Side-chain replacements in a minibinder against a putative pre-16S rRNA nuclease

Target, a putative pre-16S rRNA nuclease from Nitrospirales, possibly a single domain of it: MKRALGLDHGEKRIGVSVSDELGLLAHPVDTYHRRSRADDVEYVKSLVHTYDIGTIAIGLPKHMNGDLGTSAKRVTRFIDALAAKLDVTIVAWDERLTTVMATRILQETTRSRKKRTKVVDQVASVLILQSYLDSIREPNRNEVDDG

Starting binder: SEVERAVARFERIVRHFGRLGQMLVDAYNAGGDSPADRAEDAQIEALYAVLVRQFRQHERRFWRELRRLLQ

Here is the predicted structure of the unmutated complex.
Amino acid sequence: MKRALGLDHGEKRIGVSVSDELGLLAHPVDTYHRRSRADDVEYVKSLVHTYDIGTIAIGLPKHMNGDLGTSAKRVTRFIDALAAKLDVTIVAWDERLTTVMATRILQETTRSRKKRTKVVDQVASVLILQSYLDSIREPNRNEVDDG
Amino acid sequence: SEVERAVARFERIVRHFGRLGQMLVDAYNAGGDSPADRAEDAQIEALYAVLVRQFRQHERRFWRELRRLLQ
């Protein structure tokens, strides 16, 4: 069964997570320091082969009004580069519709301690992938919780 | 049985989210007092809130499923 890969594509780093073989839970894998776009794509390609990935869920930050900012344009270019080289399904996961967007908006600093920053990036990618996995396993997106 | 499988799956989910939560707690406790550390603390707190929200969604689904199976 093919697994899913979660990517939190930041300015300096990519947080990486992978689904379990059942597609239920997202696990942290790595924090990759970005290089050239070509090198970054090769890194993701290596993950696709290592984990037998069929789907990549990548966080796409949008402004609350739906417009794409600079971060979203960077992510969109990376998606295009991945699609040009990989034969996998790529899902741009809209962070506005998940609590991950609230986390990203609160991130203002560009400098953090390296060990803590790696954990932050990995967990962010986990939460993105987990939100995607949960969305495809829900029987009805308009189901009302009546407890 | 279906009940036993649902309980086992939820216990696995509880442990998984607990491990992720512990990663965030450990990262939080490793920080200092600089402005950069405080900004990262805020990021960790926000991630923890999202983690708890995702866990509560799984918990709600589990209890709904359990009620259905026991009726």
């Amino acid at each position: 069964m093919k697994r899913a890969l979660g990517l939190d594509h930041g300015e300096k780093r990519i947080g990486v997570s992978v689904s379990d073989e059942l597609g239920l839970l997202a696990h942290p894998v790595d924090t990759y320091h970005r290089r050239s776009r070509a090198d970054d794509v090769e890194y993701v390609k290596s993950l696709v082969h290592t984990y037998d990935i069929g789907t990549i869920a990548i966080g796409l930050p949008k402004h609350m009004n739906g417009d794409l900012g600079t971060s979203a344009k960077r992510v969109t270019r990376f998606i295009d580069a991945l699609a040009a080289k990989l034969d996998v399904t790529i899902v741009a996961w809209d962070e506005r519709l998940t609590t991950v967007m609230a986390t990203r908006i609160l991130q203002e600093t560009t400098r953090s301690r390296k060990k803590r920053t790696k954990v932050v990036d990995q967990v962010a990618s986990v939460l993105i992938l987990q939100s995607y996995l949960d969305s495809i396993r829900e029987p009805n997106r308009n189901e009302v919780d009546d407890g | 049985s279906e009940v036993e499988r649902a309980v086992a799956r939820f216990e696995r989910i509880v442990r998984h989210f607990g491990r992720l939560g512990q990663m965030l707690v450990d990262a939080y406790n490793a920080g200092g007092d600089s402005p950069a550390d405080r900004a990262e603390d805020a990021q960790i707190e926000a991630l923890y809130a999202v983690l708890v929200r995702q866990f509560r969604q799984h918990e709600r689904r589990f209890w709904r499923e359990l009620r259905r199976l026991l009726q």

The site lay mainly along the target's helices, with nonpolar V119, V120, V123, V126 and L127 flanked by R116 at one end and Q130 and D134 at the other. The 71-residue binder laid two helices against it, the first also reaching target residues D20 to P28. Nothing was measured in the lab: the structures were predicted, and every effect was called from a computed assessment of the interface. Each design made one replacement in the current lead, initially the starting binder, and was compared with it.

Design 1. R67Q replaced an arginine late in the binder's second helix that had no stable contact with the target. The replacement left predicted affinity about unchanged and was not kept. Glutamine made no lasting contact either, so the position probably lay outside the interface.

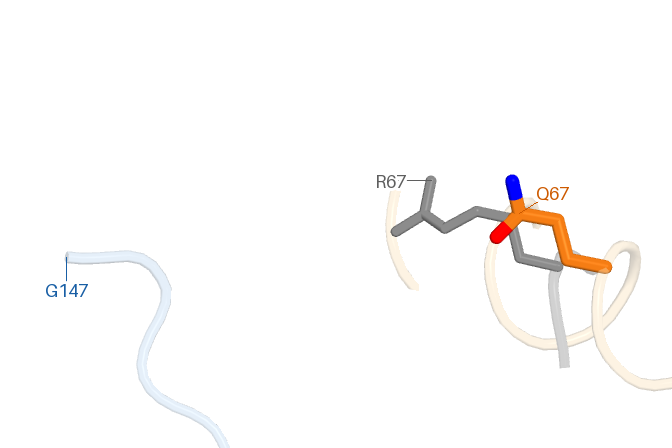
R67Q is shown with target G147, with the old side chain in gray, the new one in orange and target residues in blue. Only one of the repeated predictions is pictured each time, with dashes for its possible hydrogen bonds; the description keeps to bonds found in a majority of the models.

Design 2. R12E reversed a charge in the first helix, where the arginine formed a salt bridge with target D20. This had a roughly neutral influence on modelled binding, and the current lead stood. The glutamate sat near the like charge of D20 but also touched target L25. The salt bridge apparently contributed little, or the new contact offset its loss.

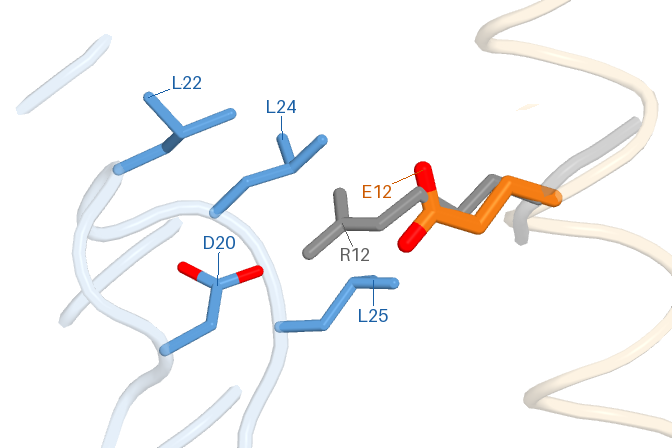
R12E is shown with target D20, L22, L24 and L25.

Design 3. E40L replaced a second-helix glutamate that hydrogen-bonded to target S112 and T117, paired with R116 and touched V120. The result was predicted to be a better binder and became the current lead. Leucine rested against target I105, R113, R116 and T117. Elsewhere, binder S34 and A36 picked up contacts with target R113, and binder Q43 hydrogen-bonded to the backbone of target T103. Despite its many polar bonds, the long glutamate may have kept this region from settling well.

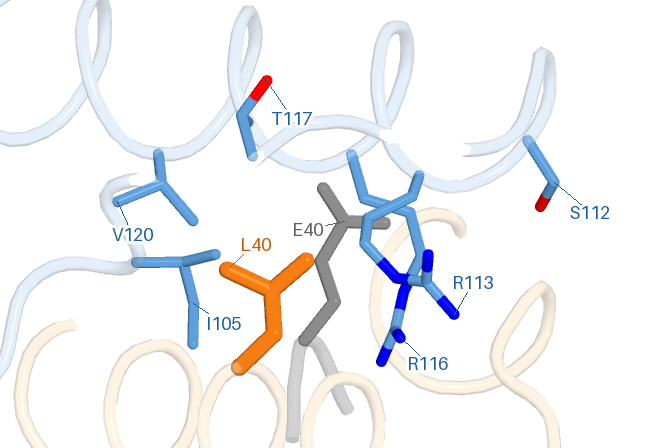
E40L is shown with target I105, S112, R113, R116, T117 and V120.

Design 4. Q43R changed that glutamine, which lay against target V100, T103 and R104 in addition to making its hydrogen bond. Here predicted binding fell sharply, and the replacement was dropped. The arginine reached target V120 and formed a salt bridge with D121, but it left V100 and T103 and brought its positive charge close to R104. Binder L40 also lost touch with target I105 and T117. A charged group probably suited this partly nonpolar patch poorly, even with a partner available.

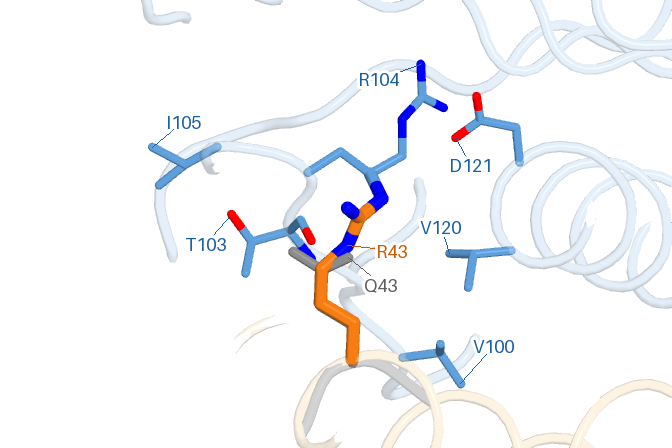
Q43R is shown with target V100, T103, R104, V120 and D121.

Design 5. I13N put a polar amide in place of a first-helix isoleucine that leaned on target L24. With it, the model gave much looser binding, so isoleucine stayed. Asparagine only grazed target L25, while binder R9 lost its contact with target L24 and binder R12 its salt bridge with target D20. The isoleucine likely held this end of the helix against the target's leucine-bearing loop.

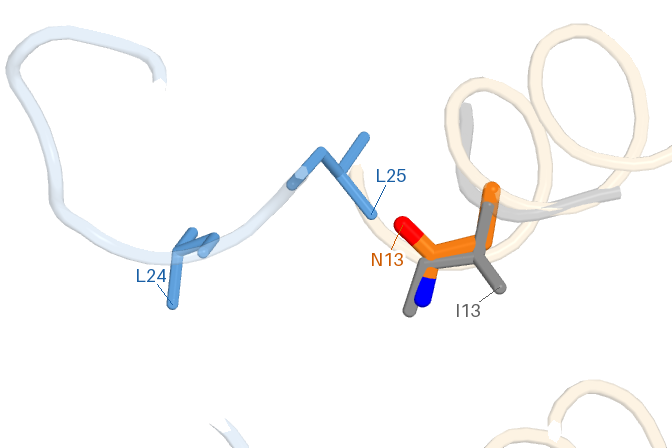
I13N is shown with target L24 and L25.

Design 6. L20R replaced a first-helix leucine that sat against target P28 and V126. It lowered predicted affinity greatly and was discarded. The binder could no longer be placed with confidence, so no new contacts could be read. Burying a long, charged side chain against proline and valine was the likely problem.

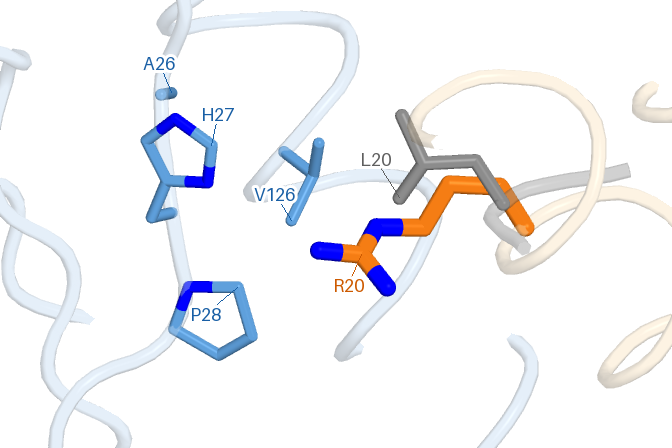
L20R is shown with target A26, H27, P28 and V126.

Design 7. Q43Y put an aromatic ring in place of the glutamine beside target V100, T103 and R104. The replacement favored binding in the model, and this design became the current lead. Tyrosine kept the contacts with V100 and R104 and extended to target V120, though the backbone hydrogen bond to T103 was gone. Its broad, uncharged ring could plausibly cover both valines and the aliphatic stem of R104.

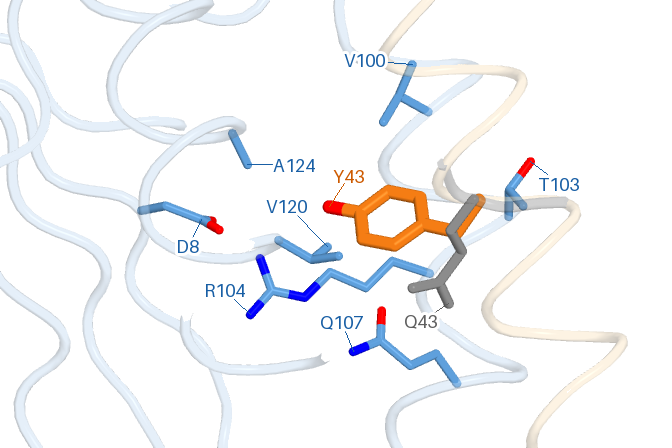
Q43Y is shown with target V100, T103, R104, Q107 and V120.

Design 8. L40D replaced the binder's leucine, which by then touched target Q107, R116, T117 and V120. This made for a likely better binder than the current lead, by prediction, and it was carried forward with Y43. Aspartate hydrogen-bonded to target Q107 and S112 and formed a salt bridge with R116. The backbones of binder Y28 and D37 gained hydrogen bonds to R116, and binder A39 met target T110, although binder A30 drew away from R116. Being shorter than the original glutamate, aspartate may have satisfied these polar partners without crowding them.

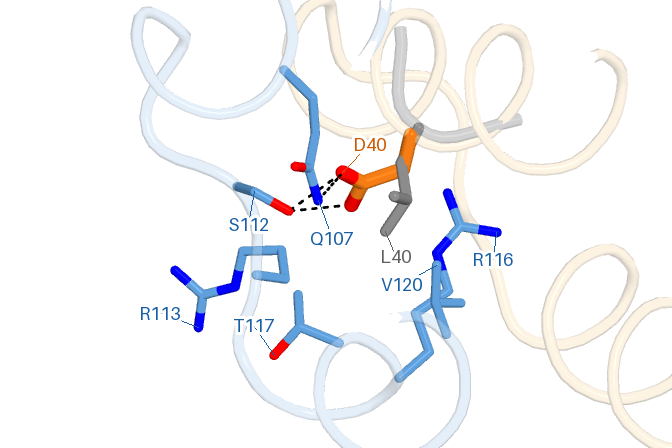
L40D is shown with target Q107, S112, R116, T117 and V120.

Design 9. I44D placed another acid one turn along the second helix, where isoleucine contacted target R116 and V120. Here computed binding dropped, and the current lead was retained. The aspartate touched V120 but did not pair with R116, which lost its bonds to binder Y28 and D37. A carboxylate against valine was probably costly, and the isoleucine may also have helped position the arginine.

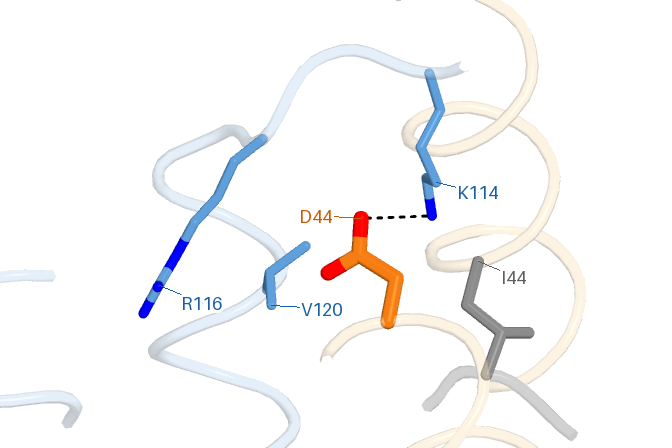
I44D is shown with target K114, R116 and V120.

Design 10. L24F enlarged the first-helix leucine that rested on target V123. Introducing it gave far looser predicted binding, and it was not adopted. Phenylalanine still touched V123, and the backbone of binder Y28 lost its hydrogen bond to target R116. These contacts did not explain so large a drop, though the rigid ring may have been too bulky for the space.

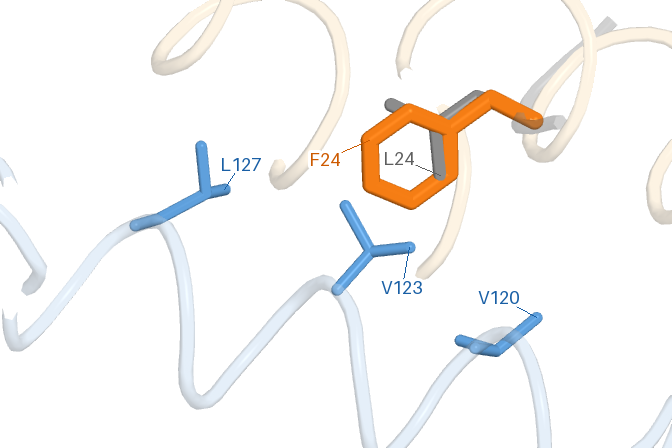
L24F is shown with target V120, V123 and L127.

Design 11. L47R replaced a second-helix leucine nestled among target V100, A124 and L127. Predicted affinity fell steeply, so leucine remained. As in design 6, the model found no reliable placement for the binder. This nonpolar hollow presumably could not accommodate arginine's length and charge.

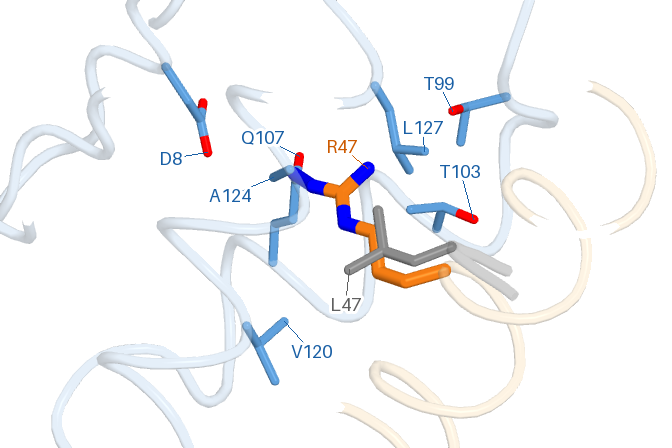
L47R is shown with target T99, T103, V120, A124 and L127.

Design 12. D40T removed the acid that bonded to target Q107, S112 and R116. Its influence on modelled binding was about neutral, and D40 was kept. Threonine preserved the hydrogen bond to S112 and still lay against R116, without the salt bridge or the bond to Q107. Since leucine had also outdone glutamate, a compact side chain seemed to matter more here than a negative charge.

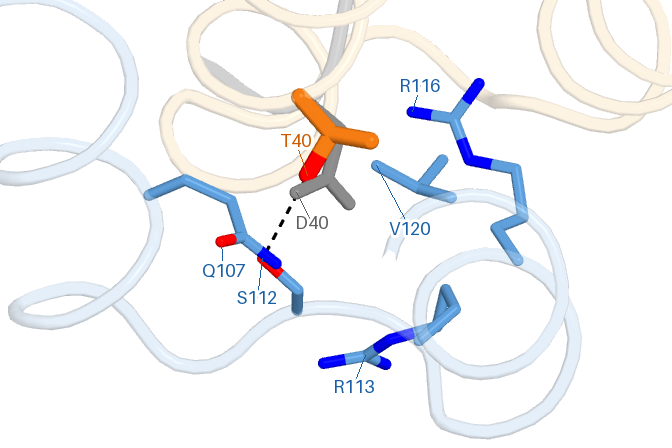
D40T is shown with target Q107, S112, R113 and R116.

Design 13. A30R lengthened a first-helix alanine that only brushed target R116. The design was predicted to be on par with the current lead and did not displace it. The arginine likewise made only glancing contact with R116, suggesting that it had room to turn its charge toward solvent.

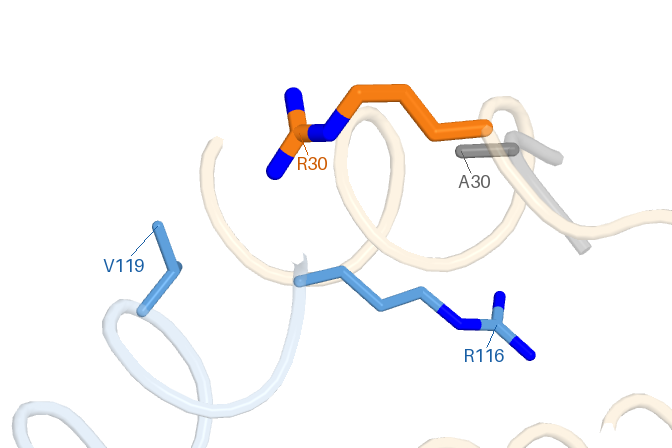
A30R is shown with target R116 and V119.

Design 14. H16Y replaced a first-helix histidine that lay against target L25 and H27 and hydrogen-bonded to the backbone of A26. Here predicted binding declined, and histidine was retained. Tyrosine kept those interactions and added a hydrogen bond to target Q130, but binder I13 lost its contact with target L25. The larger ring may have nudged the helix off that loop, although the contacts alone did not settle the cause.

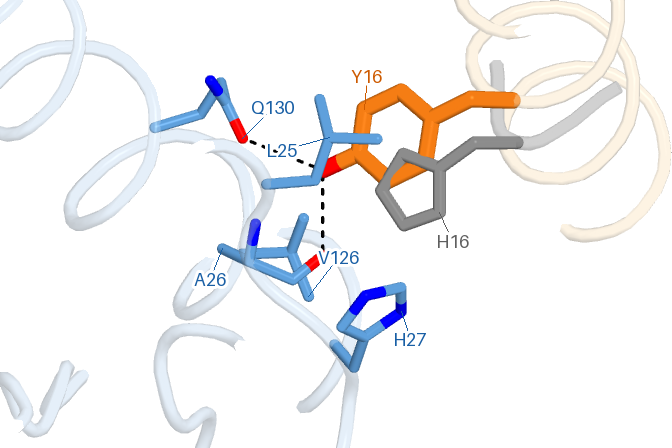
H16Y is shown with target L25, A26, H27 and Q130.

Design 15. Y43E replaced the tyrosine, which now spanned target V100, T103, R104, Q107 and V120 and hydrogen-bonded to R104. The model indicated much looser binding, so tyrosine stayed. Glutamate formed a salt bridge with R104 and still reached V120, but gave up V100, T103 and Q107. Binder D40 also lost its bond to target Q107. With either charge faring badly at this position, broad coverage by a neutral side chain appeared to count for more than an ion pair.

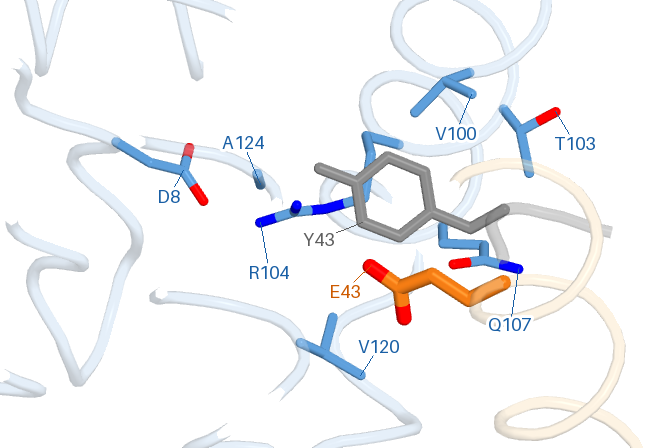
Y43E is shown with target V100, T103, R104, Q107 and V120.

Design 16. R53T shortened a second-helix arginine that only skimmed target R96. It left predicted affinity essentially unchanged and was not taken up. Threonine had no persistent target contact, and a new salt bridge between binder D37 and target K114 brought no evident benefit. The arginine had probably contributed little.

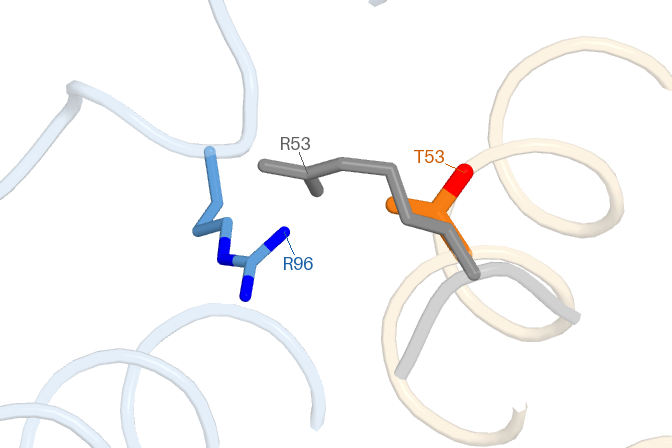
R53T is shown with target R96.

Design 17. R53Q put glutamine in place of the same arginine at the fringe of target R96. This had a near-neutral influence on computed binding, and the current lead stood. Glutamine also stayed clear of the target, consistent with a tolerant, exposed position.

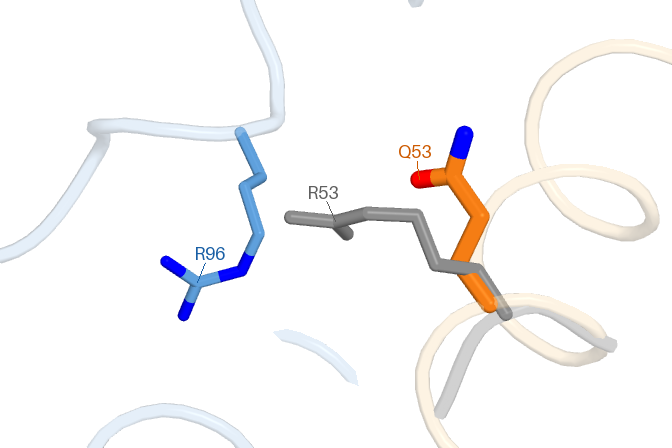
R53Q is shown with target R96.

Design 18. A27E replaced a first-helix alanine whose backbone hydrogen-bonded to target R116. The result was a predicted binder about level with the current lead, and it was not kept. Glutamate preserved that bond and added contacts with target R116, V119 and V120, but formed no salt bridge, while binder Y28 lost its backbone bond to R116. The gains and losses may simply have cancelled.

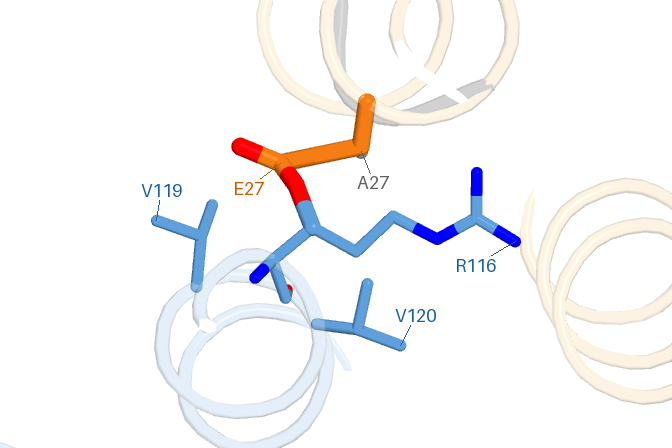
A27E is shown with target R116, V119 and V120.

The best overall was design 8, which differed from the start by E40D, reached by way of leucine, and Q43Y. It was predicted to bind far better than the starting binder, with a confidently modelled interface.

Final binder: SEVERAVARFERIVRHFGRLGQMLVDAYNAGGDSPADRADDAYIEALYAVLVRQFRQHERRFWRELRRLLQ

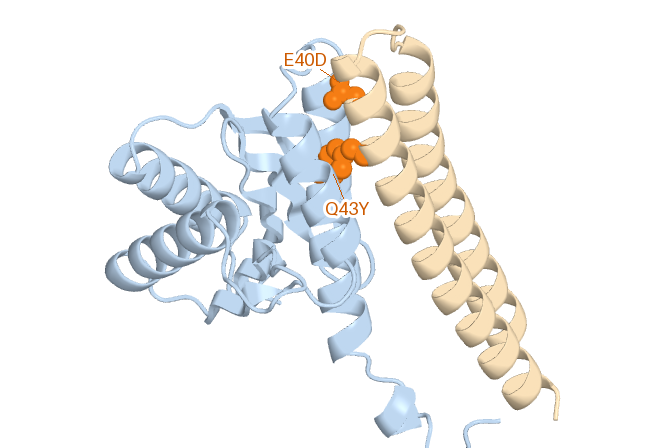
The whole final complex is shown with the target in pale blue, the binder in pale orange and the side chains that differ from the start as orange spheres.

Against this target, the predictions favored a well-fitted nonpolar core: binder I13 on the target's L24–L25 loop, binder L20 on target V126, binder L24 on target V123, binder I44 on target V120, and binder L47 among target V100, A124 and L127. They disfavored asparagine at 13, arginine at 20 or 47 and aspartate at 44, as well as extra bulk from phenylalanine at 24 or tyrosine in place of H16.

The predicted gains came from the second helix. Binder position 43 did best with a neutral aromatic side chain spanning target V100, R104 and V120, and poorly with either charge. Position 40 did best with a short polar side chain, aspartate or threonine, beside target S112 and R116. Binder positions 12, 27, 30, 53 and 67 tolerated the replacements tried without gaining from them. Overall, the predictions favored side chains that fitted the surface, and an added salt bridge or hydrogen bond did not make up for lost nonpolar contact.